The starting design is a 65-residue minibinder that lays its fourth strand alongside a strand of its target, a bacterial DUF4402 domain-containing protein, pairing backbone to backbone. Structures and outcomes alike are computed, each effect coming from a comparison of predicted interfaces rather than a measurement.

Target sequence: MKNYLFILFFSLIGFSLFAQNSASVTVNSRATVIDPIKIDKTVDLDFGNVISAYNPGQVILSPDGSRVAYGVQISNSIPGTVNPAEAVVTHGNNNYSISLPEQFTLYNQENPTQVLVIDQFIIQPQEGNVIDIIKIGGTLNLEANQTSGFYTNSSGFNVTVSYN

Starting binder sequence: MKLLEIIQLNEKYEVAIYKEKKGYAVALEEDGEGRKQIWYFKGPYSEENVEEFIKKVKESKGIED

This is the structural model for those sequences.
């Protein structure tokens, strides 16, 4: 029997050994875990001292800390404490949103039937990589002959953040 | 903060969009009364986010489509 006859036979067996009855593929997987969004208030919103008048009026406090008064007066000699609100958002370099209320009411500490309304909130973000500093201004509305005193609200207004 | 766009909702209300460095603010403005609501969005401009804001303020103010 010739040797190439055995070689041909083994070649045919070899081809049968390479035939596949199954197939496979590798599939990768990934997951990314991110930190929860966080907001921390660092500075309360404070309009300082306002001098009432016999007409209704407004004090606009900008996020840069400047004030403008209409119909009422503010004094350079007795300004009080003037601060835009400030908060820190920890966002981990993710997209997010901030919402503010339409308005917020302050109550006279000695006579709670007397109120001041804050509205026209404005946001100025100072954006960083993983944290943002958010400054918040607004408009304080006074009635004619607004009752003097200290106006506050122990509940505070909500600044709400969320991942989109 | 720089005004990018105004979307008129009706004779009384409009939505103003302001550019920020890495985001944008969306505000409801009322003629004769000023700004009534403001949201800030960090990230690229999204029509979906603006449409969501518009939907919410329309419901809040009773504005018809």
């Amino acid at each position: 029997m010739k040797n190439y006859l055995f070689i041909l036979f083994f070649s045919l067996i070899g081809f049968s050994l390479f035939a596949q009855n199954s197939a496979s593929v590798t599939v990768n997987s990934r997951a990314t875990v991110i930190d929860p969004i966080k907001i921390d208030k660092t500075v309360d919103l404070d309009f300082g001292n306002v001098i009432s008048a016999y007409n209704p009026g407004q004090v606009i406090l900008s996020p840069d800390g400047s004030r403008v008064a209409y119909g009422v007066q503010i004094s350079n000699s007795i300004p009080g404490t003037v601060n835009p609100a400030e908060a820190v958002v920890t966002h981990g370099n993710n997209n997010y949103s901030i919402s503010l209320p339409e308005q917020f009411t302050l109550y006279n500490q000695e006579n709670p039937t007397q109120v001041l309304v804050i509205d026209q909130f404005i946001i100025q973000p100072q954006e960083g990589n993983v944290i943002d500093i958010i400054k918040i201004g607004g408009t304080l509305n006074l009635e004619a002959n607004q009752t003097s005193g200290f106006y506050t609200n122990s509940s505070g207004f909500n600044v709400t953040v969320s991942y989109n | 903060m720089k005004l990018l766009e105004i979307i008129q909702l009706n004779e009384k209300y409009e939505v103003a969009i302001y550019k920020e460095k890495k985001g944008y603010a969306v505000a409801l403005e009322e003629d004769g009364e000023g700004r009534k609501q403001i949201w800030y969005f960090k990230g690229p401009y999204s029509e979906e986010n603006v449409e969501e804001f518009i939907k919410k303020v329309k419901e809040s103010k009773g504005i018809e489509d």

Binder Y40 and K42 pair with target I98 and Y96, while binder R35 reaches target Q120 and F121. Below, substituted residues belong to the binder and their partners to the target, unless stated otherwise.

Do G23→L, R35→E and Y40→F make a better predicted binder? G23 grazes E127, R35 hydrogen-bonds to the Q120 and F121 backbone, and Y40 lies against Y96, I98, I123 and P125 while hydrogen-bonding to E127.

No, a far worse one, with no reliable placement on the target. Phenylalanine lacks tyrosine's hydroxyl and glutamate cannot donate arginine's hydrogen bonds, so either loss could matter.

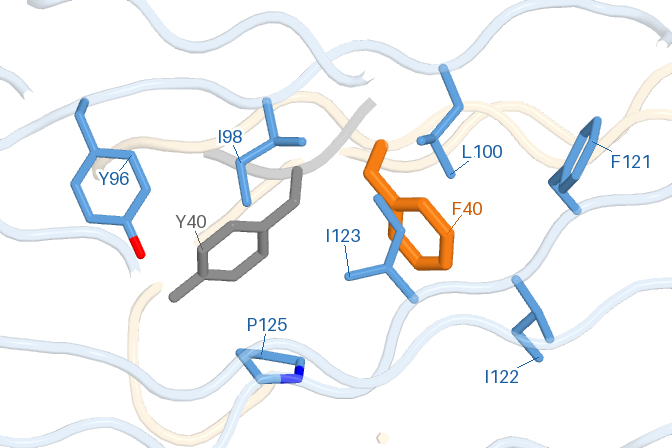
Y40→F, overlaid on the earlier pose near Y96, I98, I123 and P125, with the old side chain gray, the new one orange and target residues blue. In every panel, a dashed line is a polar contact in that particular model; a bond that most other predictions lack is treated as absent in the text.

Which way does predicted affinity move with K22→F and K42→V? K22 contacts E127, while K42 forms a salt bridge with D132 and hydrogen bonds to H91 and the G128 backbone.

Downward, and the binding mode becomes uncertain. Trading lysines for hydrophobic side chains probably suits this acidic patch poorly.

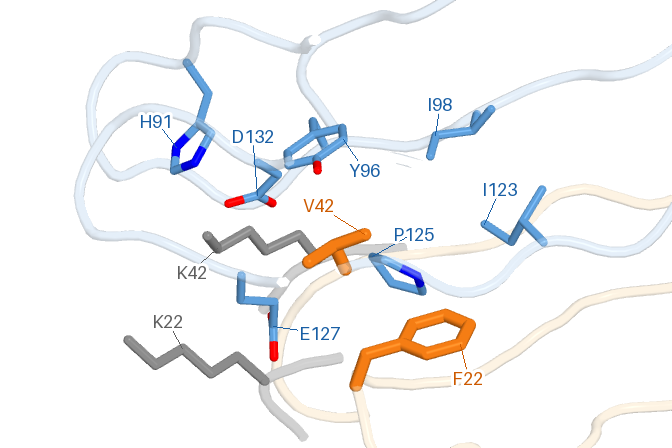
K42→V and K22→F near H91, Y96, E127 and D132.

If the binder carried F41→K, K42→P and P44→N, would its modelled binding strengthen? F41 rests on S97, K42 pairs with Y96, and P44 brushes N95.

No, it would weaken greatly, leaving no dependable pose. Proline has no backbone NH to donate, so it may disrupt the strand pairing.

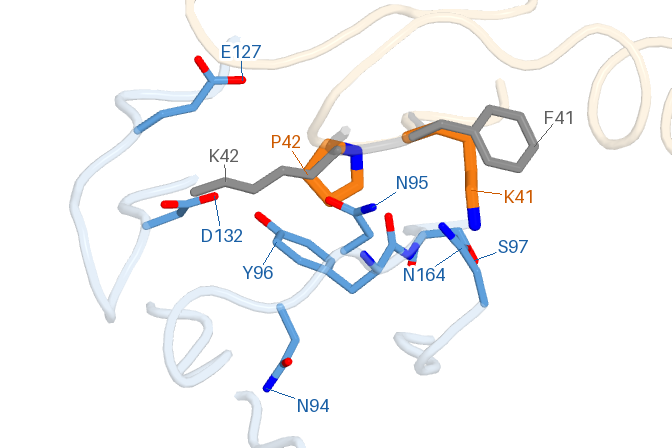
K42→P and F41→K, overlaid on the earlier pose near Y96, S97 and D132.

Is the variant with E33→V and K42→P expected to bind more strongly? E33 only skims Q120, whereas K42 engages H91, Y96, G128 and D132.

No, it is predicted to be much weaker and cannot be placed reliably. The recurring proline is the likelier cause, though it is never tested alone.

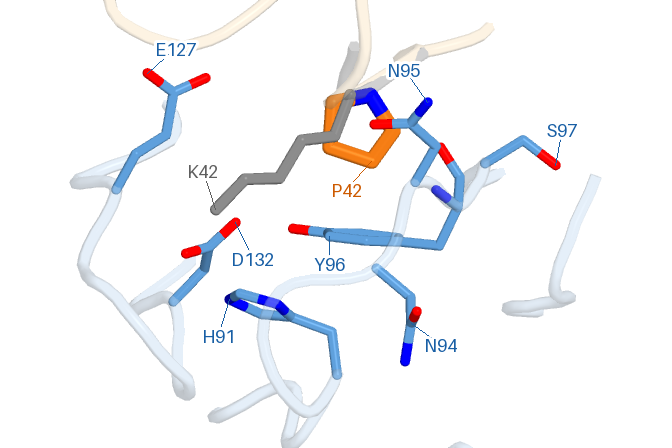
K42→P, overlaid on the earlier pose near H91, Y96 and D132.

Do E20→Y, I38→M and F41→Y improve predicted binding? Loop residue E20 touches P125, while on the strand I38 sits against L100 and I123, and F41 against S97.

Yes, greatly, and this candidate becomes the current lead. Y20 covers Q124 and P125 and hydrogen-bonds to the I123 backbone. M38 pairs with the L100 backbone and lies against I122 and I123, while Y41 stays on S97. Binder K21 and G23 also gain backbone hydrogen bonds to E127. Flexible methionine may let the strands pair further while the new ring seats the loop, but the credit cannot be divided.

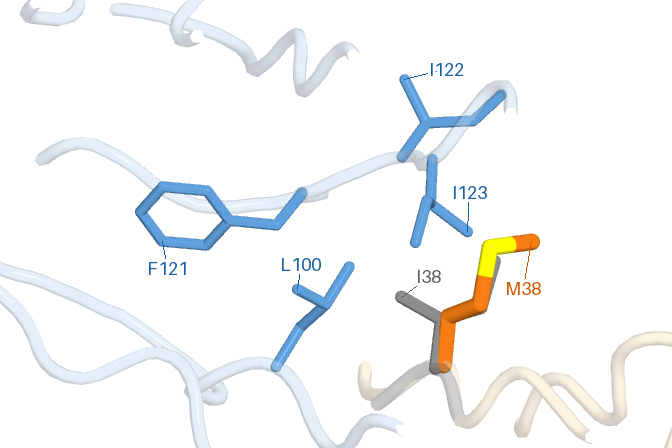
I38→M near L100, F121, I122 and I123.

Where does computed affinity go with Y20→F and K42→R? Y20 bonds to the I123 backbone and covers Q124 and P125, while K42 bonds to H91, Y96, G128 and D132.

Upward, and both substitutions join the current lead. F20 keeps only the P125 contact, and R42 retains the Y96, G128 and D132 bonds but loses H91. These contacts do not explain the gain, though they suggest the hydroxyl at position 20 is dispensable.

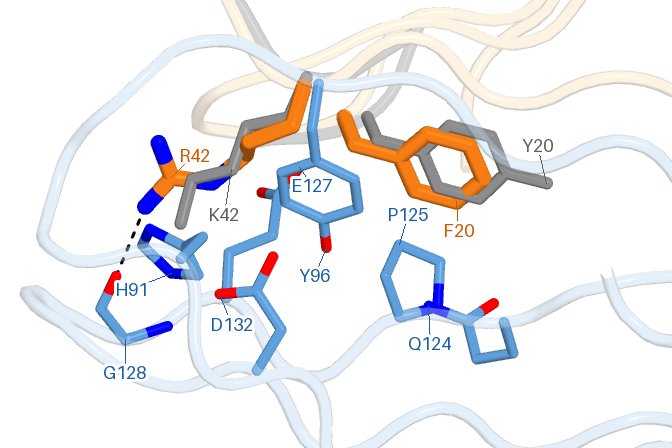
K42→R and Y20→F near Y96, P125, G128 and D132.

Would F20→N, Y40→W and R42→M strengthen predicted binding? F20 rests on P125, Y40 sits among Y96, I98, I123 and P125 and bonds to E127, and R42 bridges to D132.

No, it would weaken sharply, with no trustworthy pose. The loop loses its ring, tryptophan may crowd the tyrosine's site, and methionine cannot form a salt bridge. Any of these could contribute.

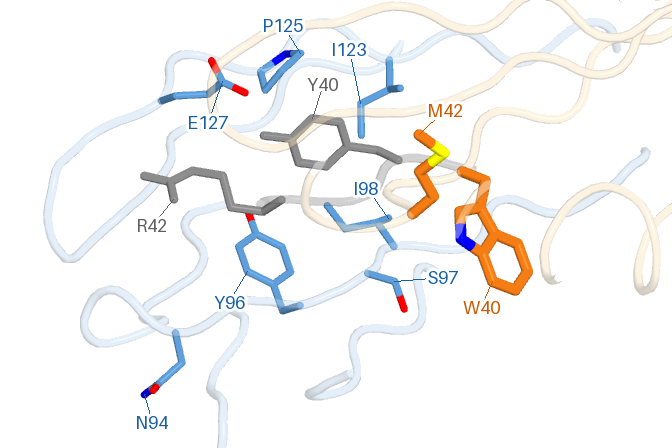
R42→M and Y40→W, overlaid on the earlier pose near Y96, I98, I123 and E127.

Is the candidate with K22→R and R35→A a stronger binder in the model? K22 bonds to E127 and N129, while R35 bonds to the Q120 and F121 backbone and leans on I122.

No, it is predicted to be weaker. R22 reproduces the lysine's contacts, but A35 scarcely reaches Q120. Binder M38 loses its pairing with L100, although binder S60 gains a hydrogen bond to E102. Removing the arginine that holds this end of the strand seems the likelier cause.

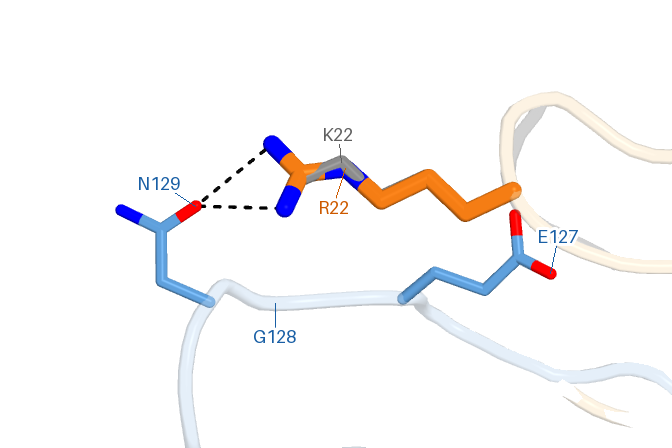
K22→R near E127, G128 and N129.

Do G34→P and R42→S make a better predicted binder? G34 brushes Q120, while R42 pairs with Y96 and reaches E127, G128 and D132.

No, it is about the same, and the current lead stays. S42 gives up the D132 salt bridge but keeps the Y96 pairing and adds a hydrogen bond to that backbone. P34 bonds to Q120 through its backbone, and binder K36 gains a salt bridge with D119. The D132 bridge thus seems replaceable, perhaps because these new bonds compensate.

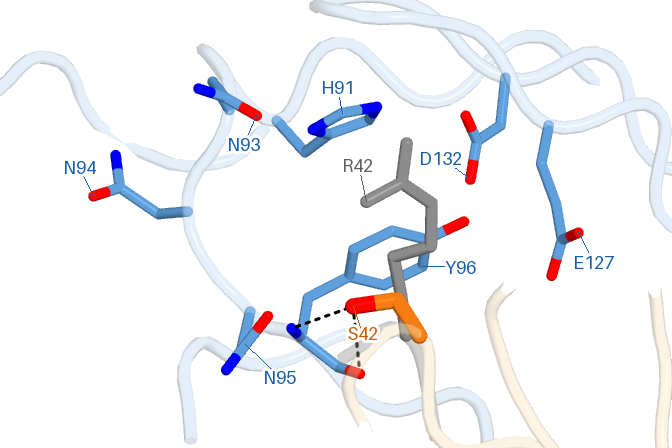
R42→S near H91, Y96, E127 and D132.

Which direction does expected affinity take with F20→R and E33→Q? F20 lies on P125, and E33 is at the fringe of Q120.

Downward. R20 still touches P125 and bonds to the I123 backbone, and Q33 gains a backbone hydrogen bond to Q120, but binder G23 loses its bond to E127. An aromatic ring may seat this loop better than a flexible, charged chain.

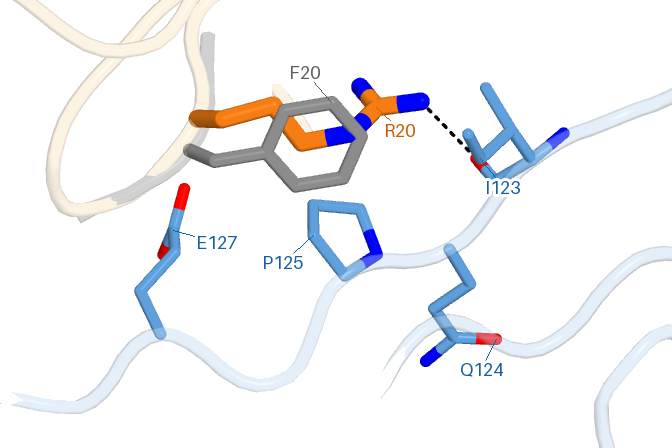
F20→R near I123, Q124, P125 and E127.

With E33→I, R35→Q and K36→M, would modelled binding get stronger? E33 and K36 lightly touch Q120 and E102 respectively, while R35 grips the Q120 and F121 backbone.

No, it would weaken greatly, and the binder settles differently. I33 meets Q120, and Q35 bonds to the F121 and I123 backbone. M36 now pairs with L100, while binder M38 moves from L100 to I98. The strand seems to slip by two residues, perhaps because arginine no longer holds it in register.

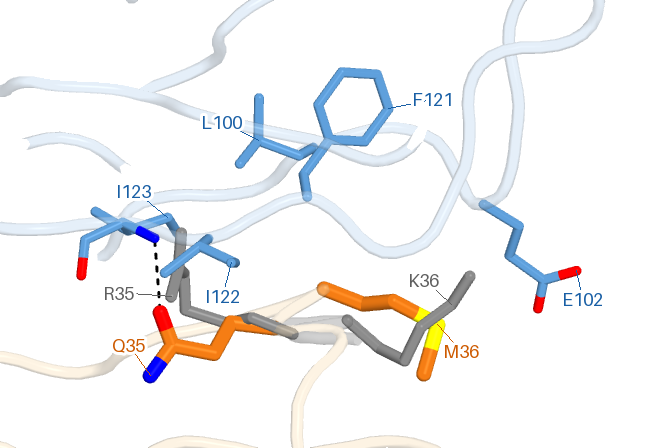
R35→Q and K36→M near L100, E102, F121 and I123, with the old binder overlaid on the new pose.

Is the variant with M1→L, R42→L and G43→M predicted to bind more tightly? M1 skims I122 through Q124, R42 bonds to Y96, G128 and D132, and G43 skims N95.

No, it is far weaker in the prediction, and its position is unresolved. Like valine, proline and methionine, leucine at 42 offers no polar side chain to a site that accommodates lysine, arginine and serine. That pattern is suggestive, though other substitutions always accompany it.

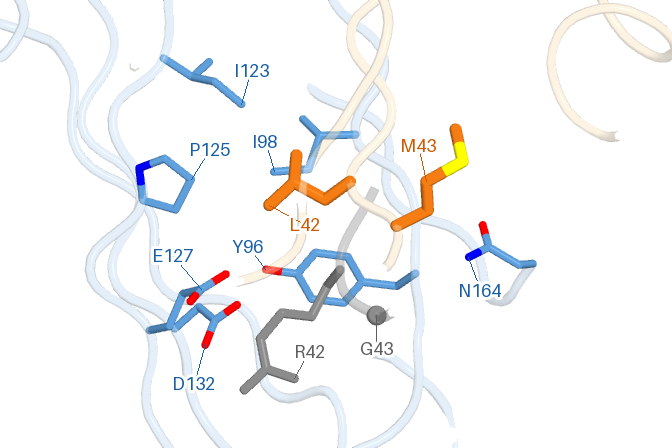
R42→L and G43→M near Y96, E127 and D132.

Do K21→Y and K36→E improve the computed binding? K21 bonds to E127 through its backbone, and K36 sits just within reach of E102.

No, they make it far worse. Y21 lies against Q124 and P125 instead of bonding to E127, and binder K22 and G23 lose their bonds to N129 and E127 respectively. E36 puts a negative charge beside E102. Repulsion and a loosened loop may both contribute.

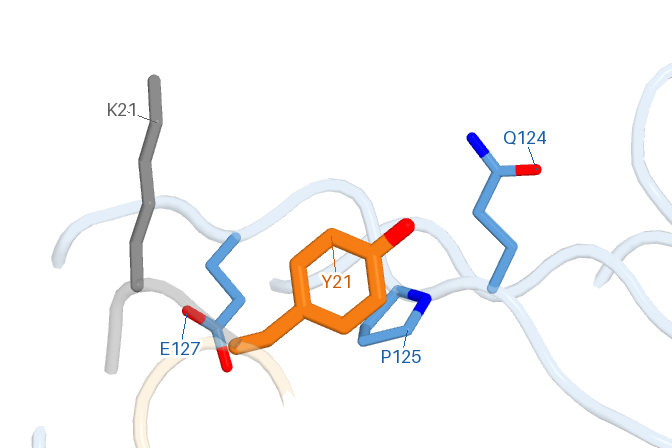
K21→Y near Q124, P125 and E127.

How does predicted affinity move with M38→V and Y41→H? M38 pairs with L100 and lies against I122 and I123, while Y41 rests on S97.

Steeply downward. V38 makes only glancing contacts and loses the L100 pairing, H41 merely brushes N95, and binder R35 lets go of Q120. Valine may be too short to fill the space that methionine occupies, though histidine could share the blame.

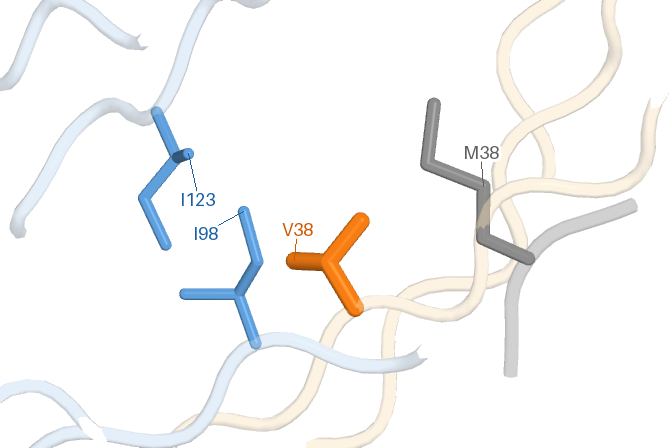
M38→V near I98 and I123, with the old binder overlaid on the new pose.

If the binder carried E33→R and P44→I, would its expected binding strengthen? Both positions are peripheral, with E33 grazing Q120 and P44 grazing N95.

Yes, it would, and this candidate becomes the current lead. R33 still only grazes Q120 and I44 has no lasting contact, while binder Q37 gains a hydrogen bond to S99 and binder R42 loses touch with E127. The contacts explain little, although added positive charge may suit this acidic face.

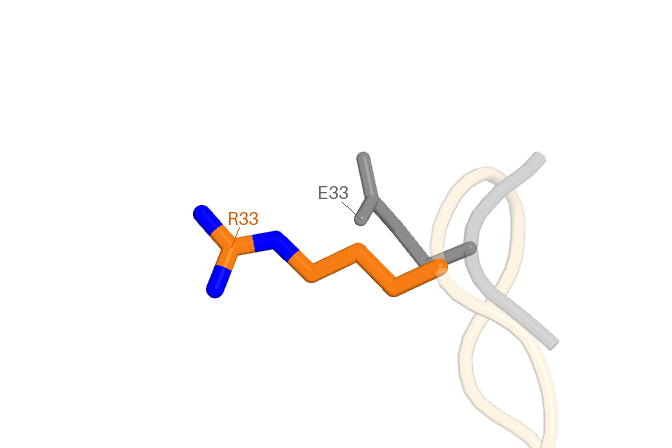
E33→R, with no target residue close enough to be drawn.

Is the candidate with G23→K, W39→G and Y40→V a stronger predicted binder? G23 bonds to E127 through its backbone, W39 rests on and bonds to S99, and Y40 pairs with I98 amid Y96, I123, P125 and E127.

No, it is a weaker one, and it docks differently. K23 reaches H91, G128 and D132, G39 hardly makes contact, and V40 pairs with Y96 instead of I98. Binder E30 also ends up near the similarly charged E102. Losing both aromatic side chains probably lets the strand slide.

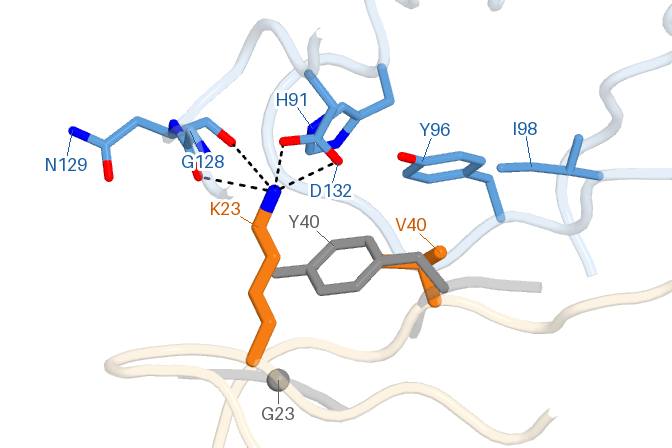
Y40→V and G23→K near H91, Y96, I98 and D132, with the old binder overlaid on the new pose.

The best design overall carries E20→F, E33→R, I38→M, F41→Y, K42→R and P44→I. Its interface is modelled with confidence, and its predicted binding is far better than that of the starting design.

Final binder sequence: MKLLEIIQLNEKYEVAIYKFKKGYAVALEEDGRGRKQMWYYRGIYSEENVEEFIKKVKESKGIED

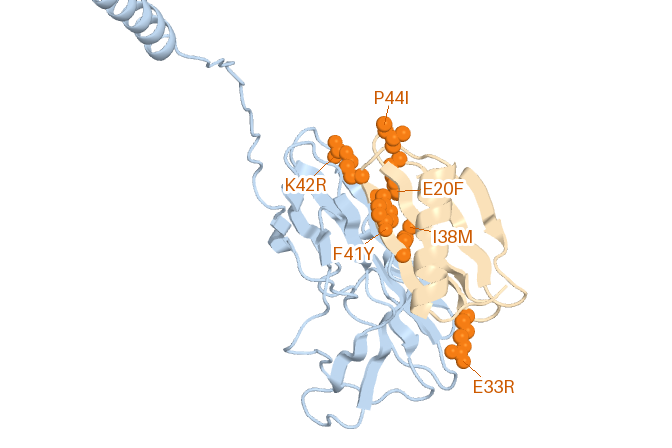
The whole final complex, with the target pale blue, the binder pale orange and side chains that differ from the start as orange spheres.

For this target, the predictions favor a strand held in register, with binder positions 38, 40 and 42 paired to target L100, I98 and Y96. They favor methionine at 38 against I122 and I123, tryptophan and tyrosine at 39 and 41 over S99 and S97, and tyrosine at 40, whose ring meets a hydrophobic patch while it bonds to E127. Arginine at 35 holds the Q120 and F121 backbone. Position 42 suits a polar side chain, with arginine reaching D132 and serine tolerated. In the neighboring loop, they favor an aromatic ring at 20 on P125, with the backbone of 21 through 23 bonding to E127.

Since substitutions always come in groups, the warnings are inferences too. The predictions disfavor proline or hydrophobic residues at 42, replacing binder R35 or Y40, shortening the side chain at 38, and placing negative charge beside target E102.